A minibinder for a Rap1a/Tai family immunity protein from Pseudomonas

The target is a Rap1a/Tai family immunity protein from Pseudomonas, and the surface addressed here is almost entirely helical. It poses a mixed chemical problem. Alanines and glycines leave shallow, featureless ground with little to grip, bulky nonpolar side chains stand beside them, and a few charged residues are scattered around. A binder must cover the greasy parts without stranding its own charges there, and still satisfy the polar groups. The starting minibinder has 77 residues and lays two helices on this surface. All the structures and all the verdicts on binding below are computed predictions; none has been tested at the bench.

Target sequence: MKLTSVLFAAALVLMSNTALGNGNELIGQCQAAVKALDGSQANASAFGAGFCMGKVTGVMDMISIFSGRFEKDYRVCMPTPGIQYGQGVRIVAKFLADNPTSLHLQDTILIHMALRRAFPCE
Starting binder sequence: DEEEDIKELIEVTEEKLKQAKEEVEELEEELDEVDEDDEEKIEKIENKIEILIGMIVYLEKRLSLAKAFLKIVQASQ

Predicted structure:
């Protein structure tokens, strides 16, 4: 196999792992993450569990830092002194399981929707 | 301001990456000390490492995007 073909295949794999994943990928990743948080994870889902944890952590940090810049209807009002990242993962996993009609949406949008629904302002 | 908030996001993300990478190093050292016949303990440690690698991969992608966005904001100010 030519070197150019290997580099092209590697680029396609990297592009398929972009931040533009959807809920169909996210639901499995976050279900694995919940199992890991419960101490029962011991198999091939470990990378995906970590990927979900990273995504949820990332969105929660963006919410924390940029809270006042969101339009009012999209703001998330986290409890004081905040929630643990593991609680965020559990909230997201349940939201995805409960909303199969939304799984086509972008993964980070779904995480935000889950947290907004769990912690609305007012 | 927007520039300062993005810098804070970068710093928080870099700190999380540093901590995750240090934890991987600590787990790799622990793995070296485990009895080679204790398959259950080896699997548990390797599983923790794989979870951290998944987090690191995503956080590095987010860091790269945040840094690119910072440059855009700086150019617009």

In the starting model, helix 1 of the binder runs along target residues Met62, Ile65 and Phe66, with binder Asp5 in a salt bridge to target Arg69. Helix 2 covers the stretch from target Ala46 to Gly58. Each design below alters the best sequence so far, called the parent sequence.

The first design combines Asp1Ser + Leu9Val + Asn47Arg. In the parent sequence, Asp1 sits in the leading loop and hydrogen-bonds to target Arg69 through its backbone, Leu9 on helix 1 packs against target Met62, Ile65 and Phe66, and Asn47 at the start of helix 2 only grazes target residues 41 to 46. Predicted binding is far weaker, and the parent sequence stands. The model no longer places the binder reliably, so there are no new contacts to interpret, and the three substitutions cannot be told apart.

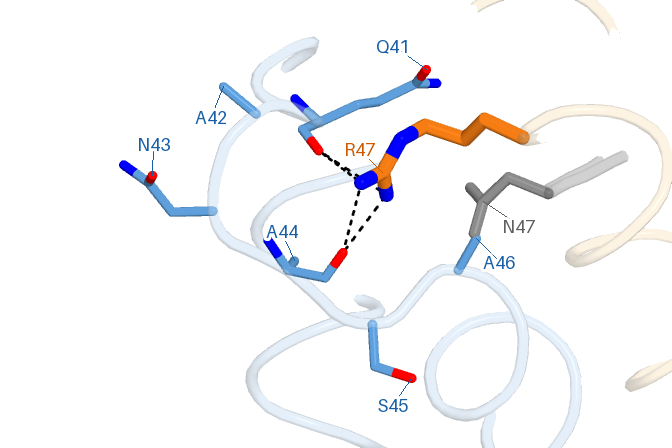
Close-up of Asn47Arg, with the old side chain in gray, the new one in orange, and target residues Gln41 to Ala46 in blue. The close-ups each come from a single predicted structure, whose polar contacts are dashed; the description keeps to bonds found in a majority of the models.

Next comes Ile6Ala, on helix 1, where the isoleucine packs against target Phe66. This design is far less likely to bind, by the model, and is dropped. Again no dependable placement emerges. Alanine keeps little of isoleucine's nonpolar bulk, which probably leaves Phe66 poorly covered.

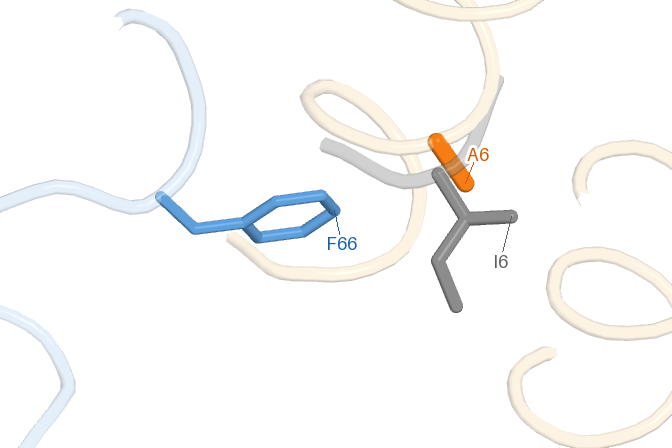
Close-up of Ile6Ala beside target Phe66.

Lys16His changes a residue further along helix 1. The lysine packs on target Thr57 and Tyr85, hydrogen-bonds to Tyr85 and forms a salt bridge with Asp61. The modelled interaction gets much stronger, and His16 joins the parent sequence. Histidine keeps the packing on Thr57 and Tyr85 and hydrogen-bonds to Asp61, while binder Val12 now touches Asp61 too. The size of the gain is not obvious from these contacts, since a salt bridge is given up; a flatter, aromatic side chain may simply suit the neighboring tyrosine better.

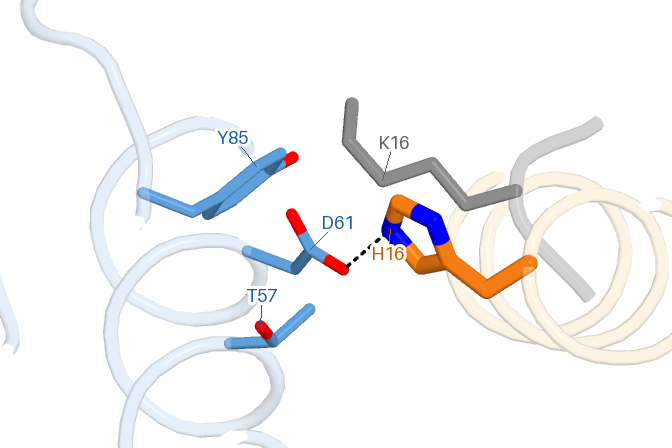
Close-up of Lys16His with target residues Thr57, Asp61 and Tyr85.

Arg62Glu reverses a charge on helix 2, where the arginine packs on target Gly58. Predicted binding is essentially unchanged, so the parent sequence keeps Arg62. Glu62 rests on the same glycine, which has no side chain to favor either charge, and this may be why the swap matters so little. Elsewhere, binder Glu2 gains a contact with target Arg69 and Val12 loses Asp61.

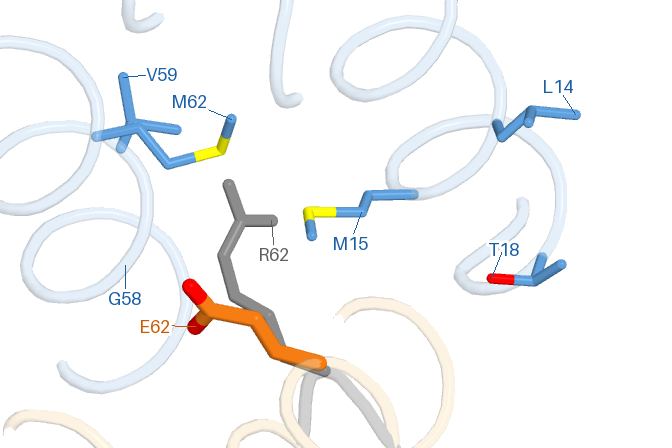
Close-up of Arg62Glu with target residues including Gly58, Val59 and Met62.

The following design pairs Ile51Phe + Ser76Ala, both on helix 2. Ile51 packs on target Ala46 and Met53; Ser76, near the end of the chain, has no steady contact with the target. This pair is predicted to strengthen binding, and both substitutions are carried forward. Phe51 now lies against target Ala36, Ala49, Gly50 and Met53, while Ala76 still touches nothing. The larger aromatic ring probably covers more of this small-residue patch, though the pair was not separated.

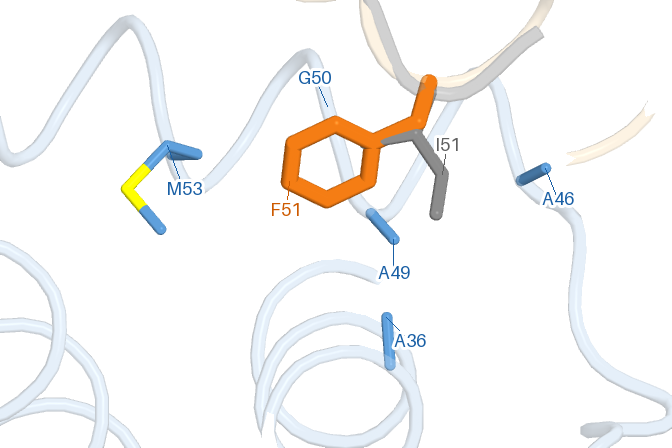
Close-up of Ile51Phe with target residues Ala36, Ala46, Ala49, Gly50 and Met53.

Asp1Thr returns to the leading loop, where Asp1 offers its backbone to target Arg69. The model sees no real difference, and Asp1 stays. Thr1 makes the same backbone hydrogen bond, which does not depend on the side chain's charge. Val12 loses its contact with Asp61, with no visible cost.

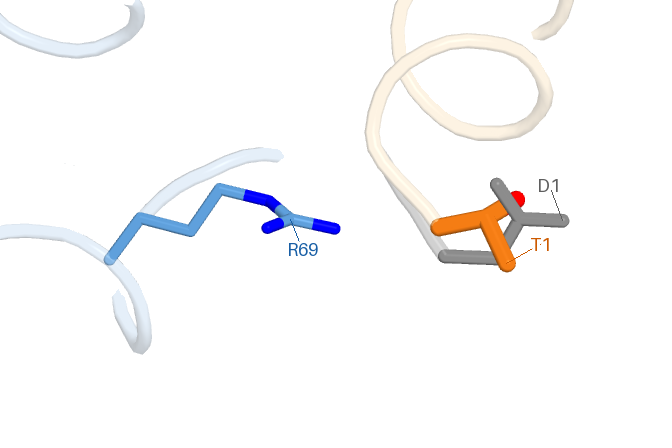
Close-up of Asp1Thr with target Arg69.

Phe51Met + Phe69Tyr alters two aromatic residues of helix 2. Binder Phe51 covers Ala36, Ala49, Gly50 and Met53 of the target, and Phe69 packs on Leu7, Ala10 and Leu14. Predicted binding is weaker, and neither substitution is kept. Met51 touches Ala46, Ala49 and Met53, while Tyr69 holds only Leu14; binder Leu9 and Met55 also lose a methionine contact each. Tyrosine's polar hydroxyl may be a poor match for the nonpolar surface near Leu7, but the blame could lie with either change.

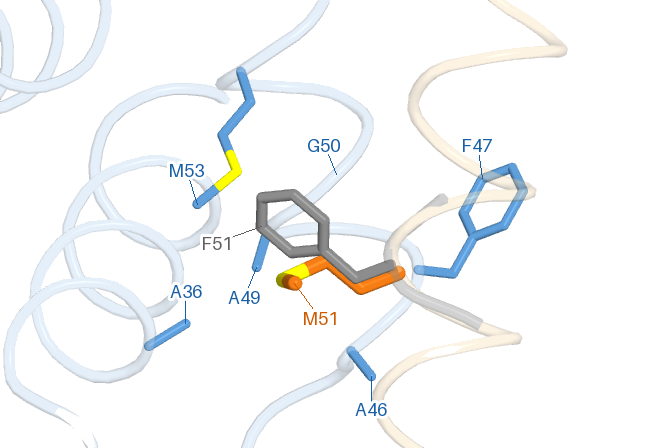
Close-up of Phe51Met with target residues including Ala36, Ala49, Gly50 and Met53.

Glu2Leu sits at the very start of helix 1, where the glutamate just brushes target Arg69. Computed binding hardly moves, and Glu2 remains. Leu2 packs on target Phe8 and Arg69, while Val12 again lets go of Asp61. Any nonpolar gain may be offset by losing a negative charge near the arginine.

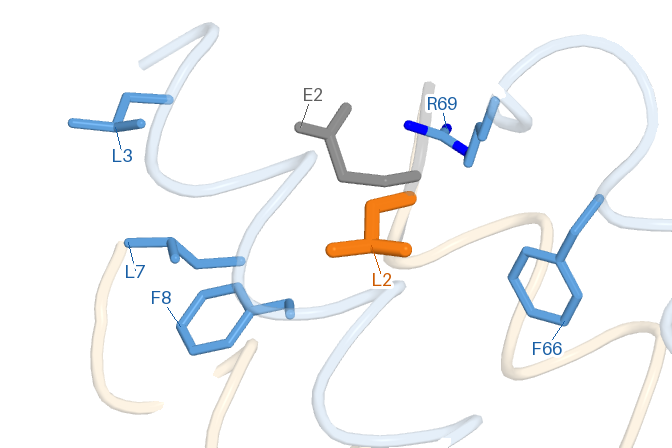
Close-up of Glu2Leu with target residues including Leu7, Phe8 and Arg69.

Glu2Ser + Leu9Glu touches the same helix twice. Glu2 is still peripheral, whereas Leu9 packs on target Asp61, Met62, Ile65 and Phe66. The design is less likely to bind, by the model, and the parent sequence is retained. Ser2 makes only slight contact with Leu7 and Arg69, and Glu9 keeps only Ile65. A charged side chain suits this largely nonpolar strip poorly, and it sits near the like-charged Asp61, so Leu9Glu is the likelier culprit, though not a proven one.

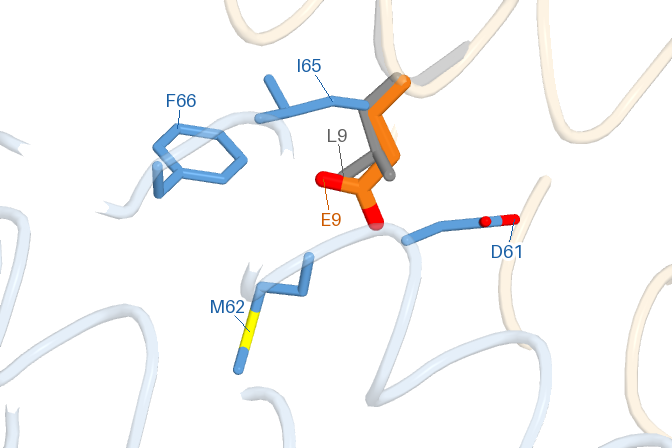
Close-up of Leu9Glu with target residues Asp61, Met62, Ile65 and Phe66.

Glu39Asp + Val57Ala + Phe69Trp spreads three substitutions over helix 2. Glu39 has no steady target contact, Val57 packs on target Phe47, and Phe69 on Leu7, Ala10 and Leu14. Taken together, they leave predicted binding about level, and none is adopted. Asp39 still touches nothing, Ala57 reaches target Phe47 and Phe51, and Trp69 shifts to Met15, Met62 and Phe66. Trp69 stays among nonpolar neighbors, which may help explain the tolerance.

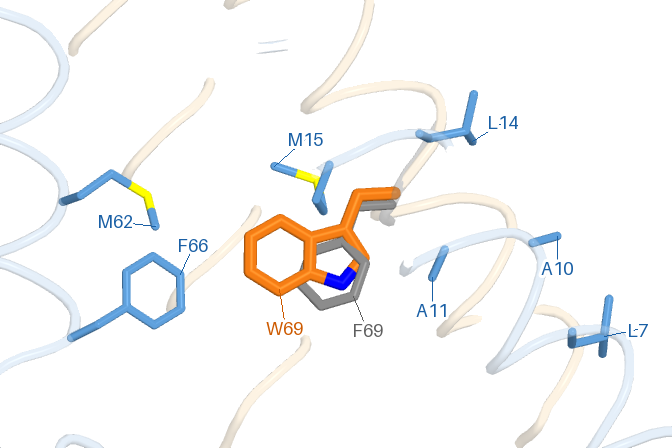
Close-up of Phe69Trp with target residues including Leu7, Ala10, Leu14, Met15, Met62 and Phe66.

Lys61Ile + Arg62Leu + Phe69Trp reworks the later part of helix 2. Lys61 has no steady contact, Arg62 packs on target Gly58, and Phe69 sits on Leu7, Ala10 and Leu14. The modelled interaction gets stronger, and all three enter the parent sequence. Ile61 packs on target Leu20, Leu62 on Gly58 and Met62, and Trp69 on Val6 and Ala10. Binder Tyr58 also gains a hydrogen bond to Thr18, and Met55 a contact with Gly54, while Leu9 loses Asp61. Replacing two charges with nonpolar side chains beside Leu20 and Met62 is a plausible source of the gain, but the three are not isolated.

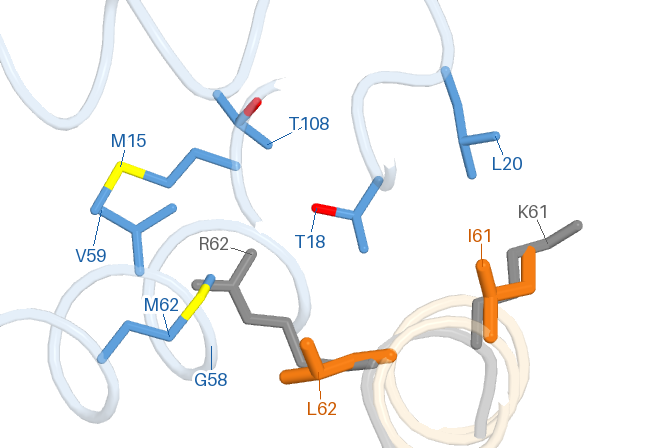
Close-up of Arg62Leu and Lys61Ile with target residues including Leu20, Gly58 and Met62.

Ile6Tyr revisits the helix 1 position that faces target Phe66. Predicted binding stays about where it was, and Ile6 is kept. Tyr6 packs on Phe66 and also on Leu14. Its aromatic bulk apparently does the isoleucine's job without improving on it.

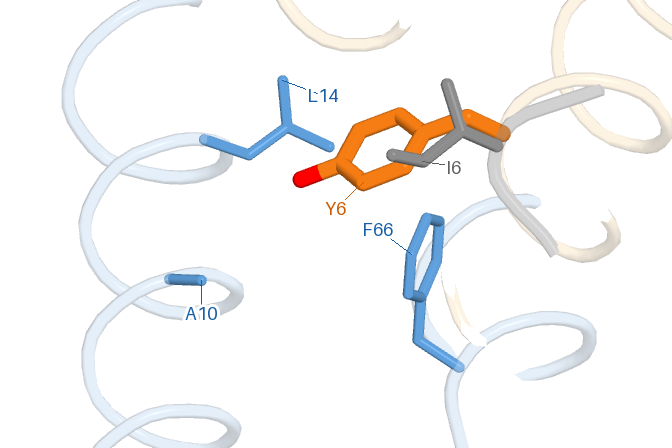
Close-up of Ile6Tyr with target residues Ala10, Leu14 and Phe66.

Met55Gly + Tyr58Gln strips down the middle of helix 2. Met55 packs on target Gly50, Met53 and Gly54 and makes a backbone-to-backbone hydrogen bond with Gly50; Tyr58 hydrogen-bonds to Thr18 and packs on Thr18, Leu20, Phe51, Gly54 and Lys55. The pair is predicted to weaken binding, and is discarded. Gly55 retains only the backbone bond, and Gln58 only Phe51, Gly54 and Lys55. Contacts from Ile61, Leu62 and Leu65 to the target thin out as well, although Leu9 regains Asp61. Losing nonpolar side-chain bulk is a likely factor, with the shares of the two unknown.

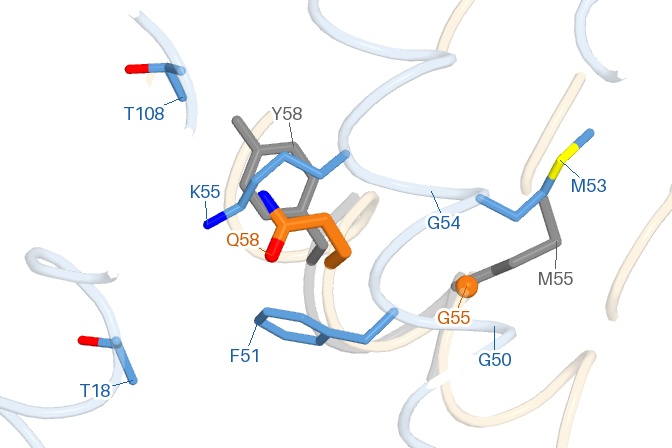
Close-up of Tyr58Gln and Met55Gly with target residues including Thr18, Gly50, Phe51, Met53 and Gly54.

Glu50Arg + Phe51Met + Ile72Arg also falls on helix 2. Glu50 packs on target Ala46, Phe51 on Ala36, Ala49, Gly50 and Met53, and Ile72 scarcely reaches Leu3. The model scores this design level with the parent sequence, which is unchanged. Arg50 still packs on Ala46, Met51 takes Ala46, Ala49 and Met53, and Arg72 has no steady contact. Met55 loses Gly54 and Leu65 loses Asn17. Methionine is nonpolar too, which may be why it passes here.

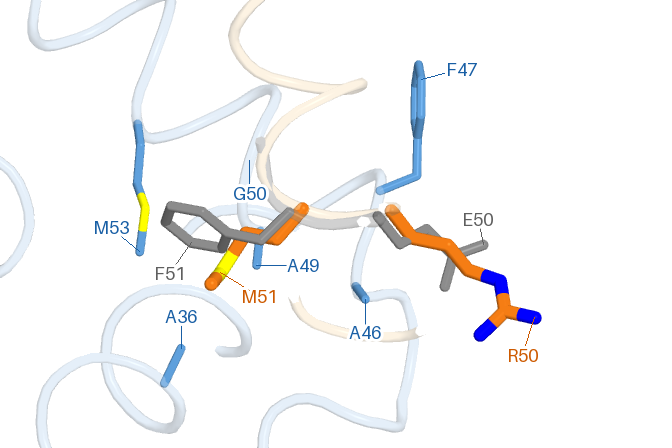
Close-up of Phe51Met and Glu50Arg with target residues including Ala36, Ala46, Ala49, Gly50 and Met53.

Asp5Met + Leu9Phe + Tyr58Thr spans both helices. Asp5 packs on target Ile65 and Phe66 and forms the salt bridge with Arg69, Leu9 covers Met62, Ile65 and Phe66, and Tyr58 has its Thr18 hydrogen bond and wide packing. Predicted binding is weaker, and the parent sequence carries on. Met5 still touches Ile65, Phe66 and Arg69, but without the charge pairing; Phe9 moves to Gly58, Asp61, Met62 and Ile65; Thr58 keeps Phe51, Gly54 and Lys55. Several peripheral contacts appear, while those of Asp1, Val12 and Ile61 vanish. The lost salt bridge and the smaller residue at 58 are both candidates.

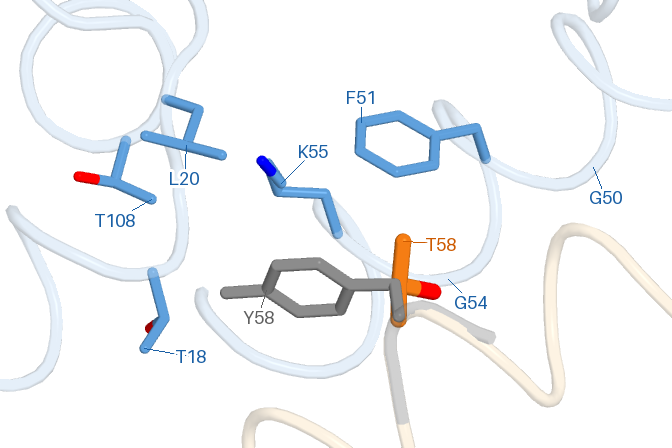
Close-up of Tyr58Thr with target residues including Thr18, Leu20, Phe51, Gly54 and Lys55.

Asn47Leu + Phe51Lys + Tyr58Phe changes helix 2 at three contact points. Asn47 packs on target Ala46, Phe51 on its patch of small residues and Met53, and Tyr58 on the region from Thr18 to Lys55. This design is far less likely to bind, by the model, and is set aside. Leu47 merely grazes Gln41 and Ala46, Lys51 touches Ala46 and Met53, and Phe58 loses both Thr18 and Leu20. Ile61, Leu62 and Leu65 each lose a contact too. A lysine charge set against alanines and a methionine is a reasonable suspect, but the design does not isolate it.

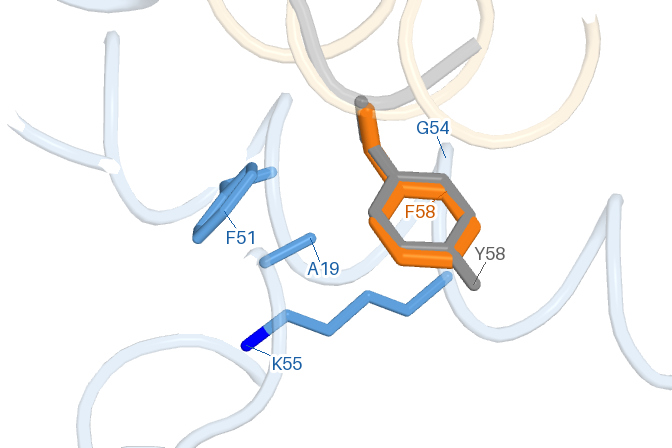
Close-up of Tyr58Phe, the old binder laid onto the new pose, with target residues Ala19, Phe51, Gly54 and Lys55.

Glu2Ala trims the start of helix 1, where the glutamate now packs on target Leu7. Predicted binding shows no clear change, and Glu2 stays. Ala2 only skims Arg69, and Ile61 loses Leu20. The position lies at the edge of the interface, which probably explains its indifference.

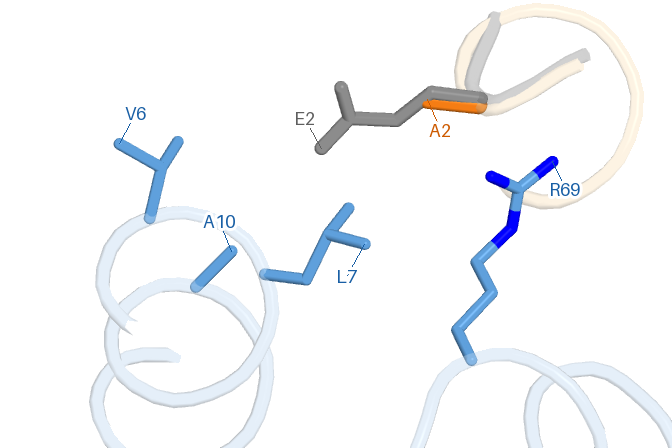
Close-up of Glu2Ala with target residues Val6, Leu7, Ala10 and Arg69.

The best design overall is therefore the parent sequence carrying Lys16His, Ile51Phe, Lys61Ile, Arg62Leu, Phe69Trp and Ser76Ala. Its predicted binding is far stronger than that of the starting binder, and the model places its interface with confidence.

Final binder sequence: DEEEDIKELIEVTEEHLKQAKEEVEELEEELDEVDEDDEEKIEKIENKIEFLIGMIVYLEILLSLAKAWLKIVQAAQ

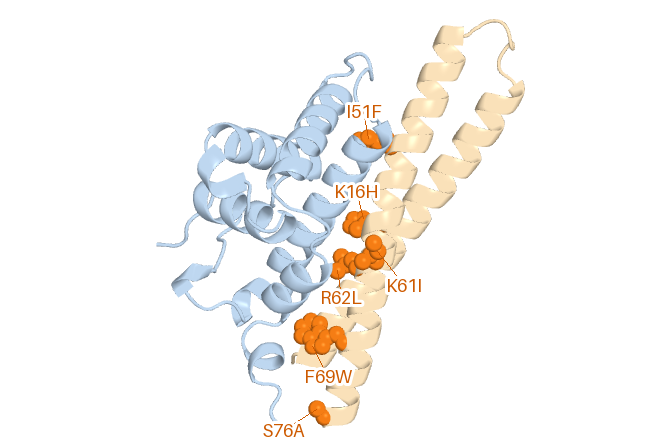
The whole final complex, with the target in pale blue, the binder in pale orange, and the side chains that differ from the start as orange spheres.

For this target, the predictions favor a nonpolar core flanked by a few well-placed polar contacts. On helix 1, position 6 wants bulk against target Phe66: isoleucine and tyrosine serve equally, alanine does not. Leucine is the best residue seen at position 9, although valine, glutamate and phenylalanine were tried only alongside other changes. Histidine at 16, near Asp61 and Tyr85, is the clearest single gain. Aspartate at 5 pairs with Arg69 and seems worth keeping, though its replacement was never tested alone.

On helix 2, position 51 favors a large nonpolar side chain over the alanine and glycine patch. Phenylalanine is the choice here, methionine may be tolerated, and lysine appears only in a design that fares much worse. Tyrosine at 58 combines broad packing with a hydrogen bond to Thr18; glutamine, threonine and phenylalanine all lose that bond in weaker designs, each with other changes present. Isoleucine at 61, leucine at 62 and tryptophan at 69 are favored as a set, while methionine at 55 adds packing that glycine cannot.

Positions 1 and 2 are forgiving when changed singly, so they offer little leverage. What the predictions advise against is shrinking the side chain that covers Phe66 and, with less certainty, placing charges against the nonpolar surface.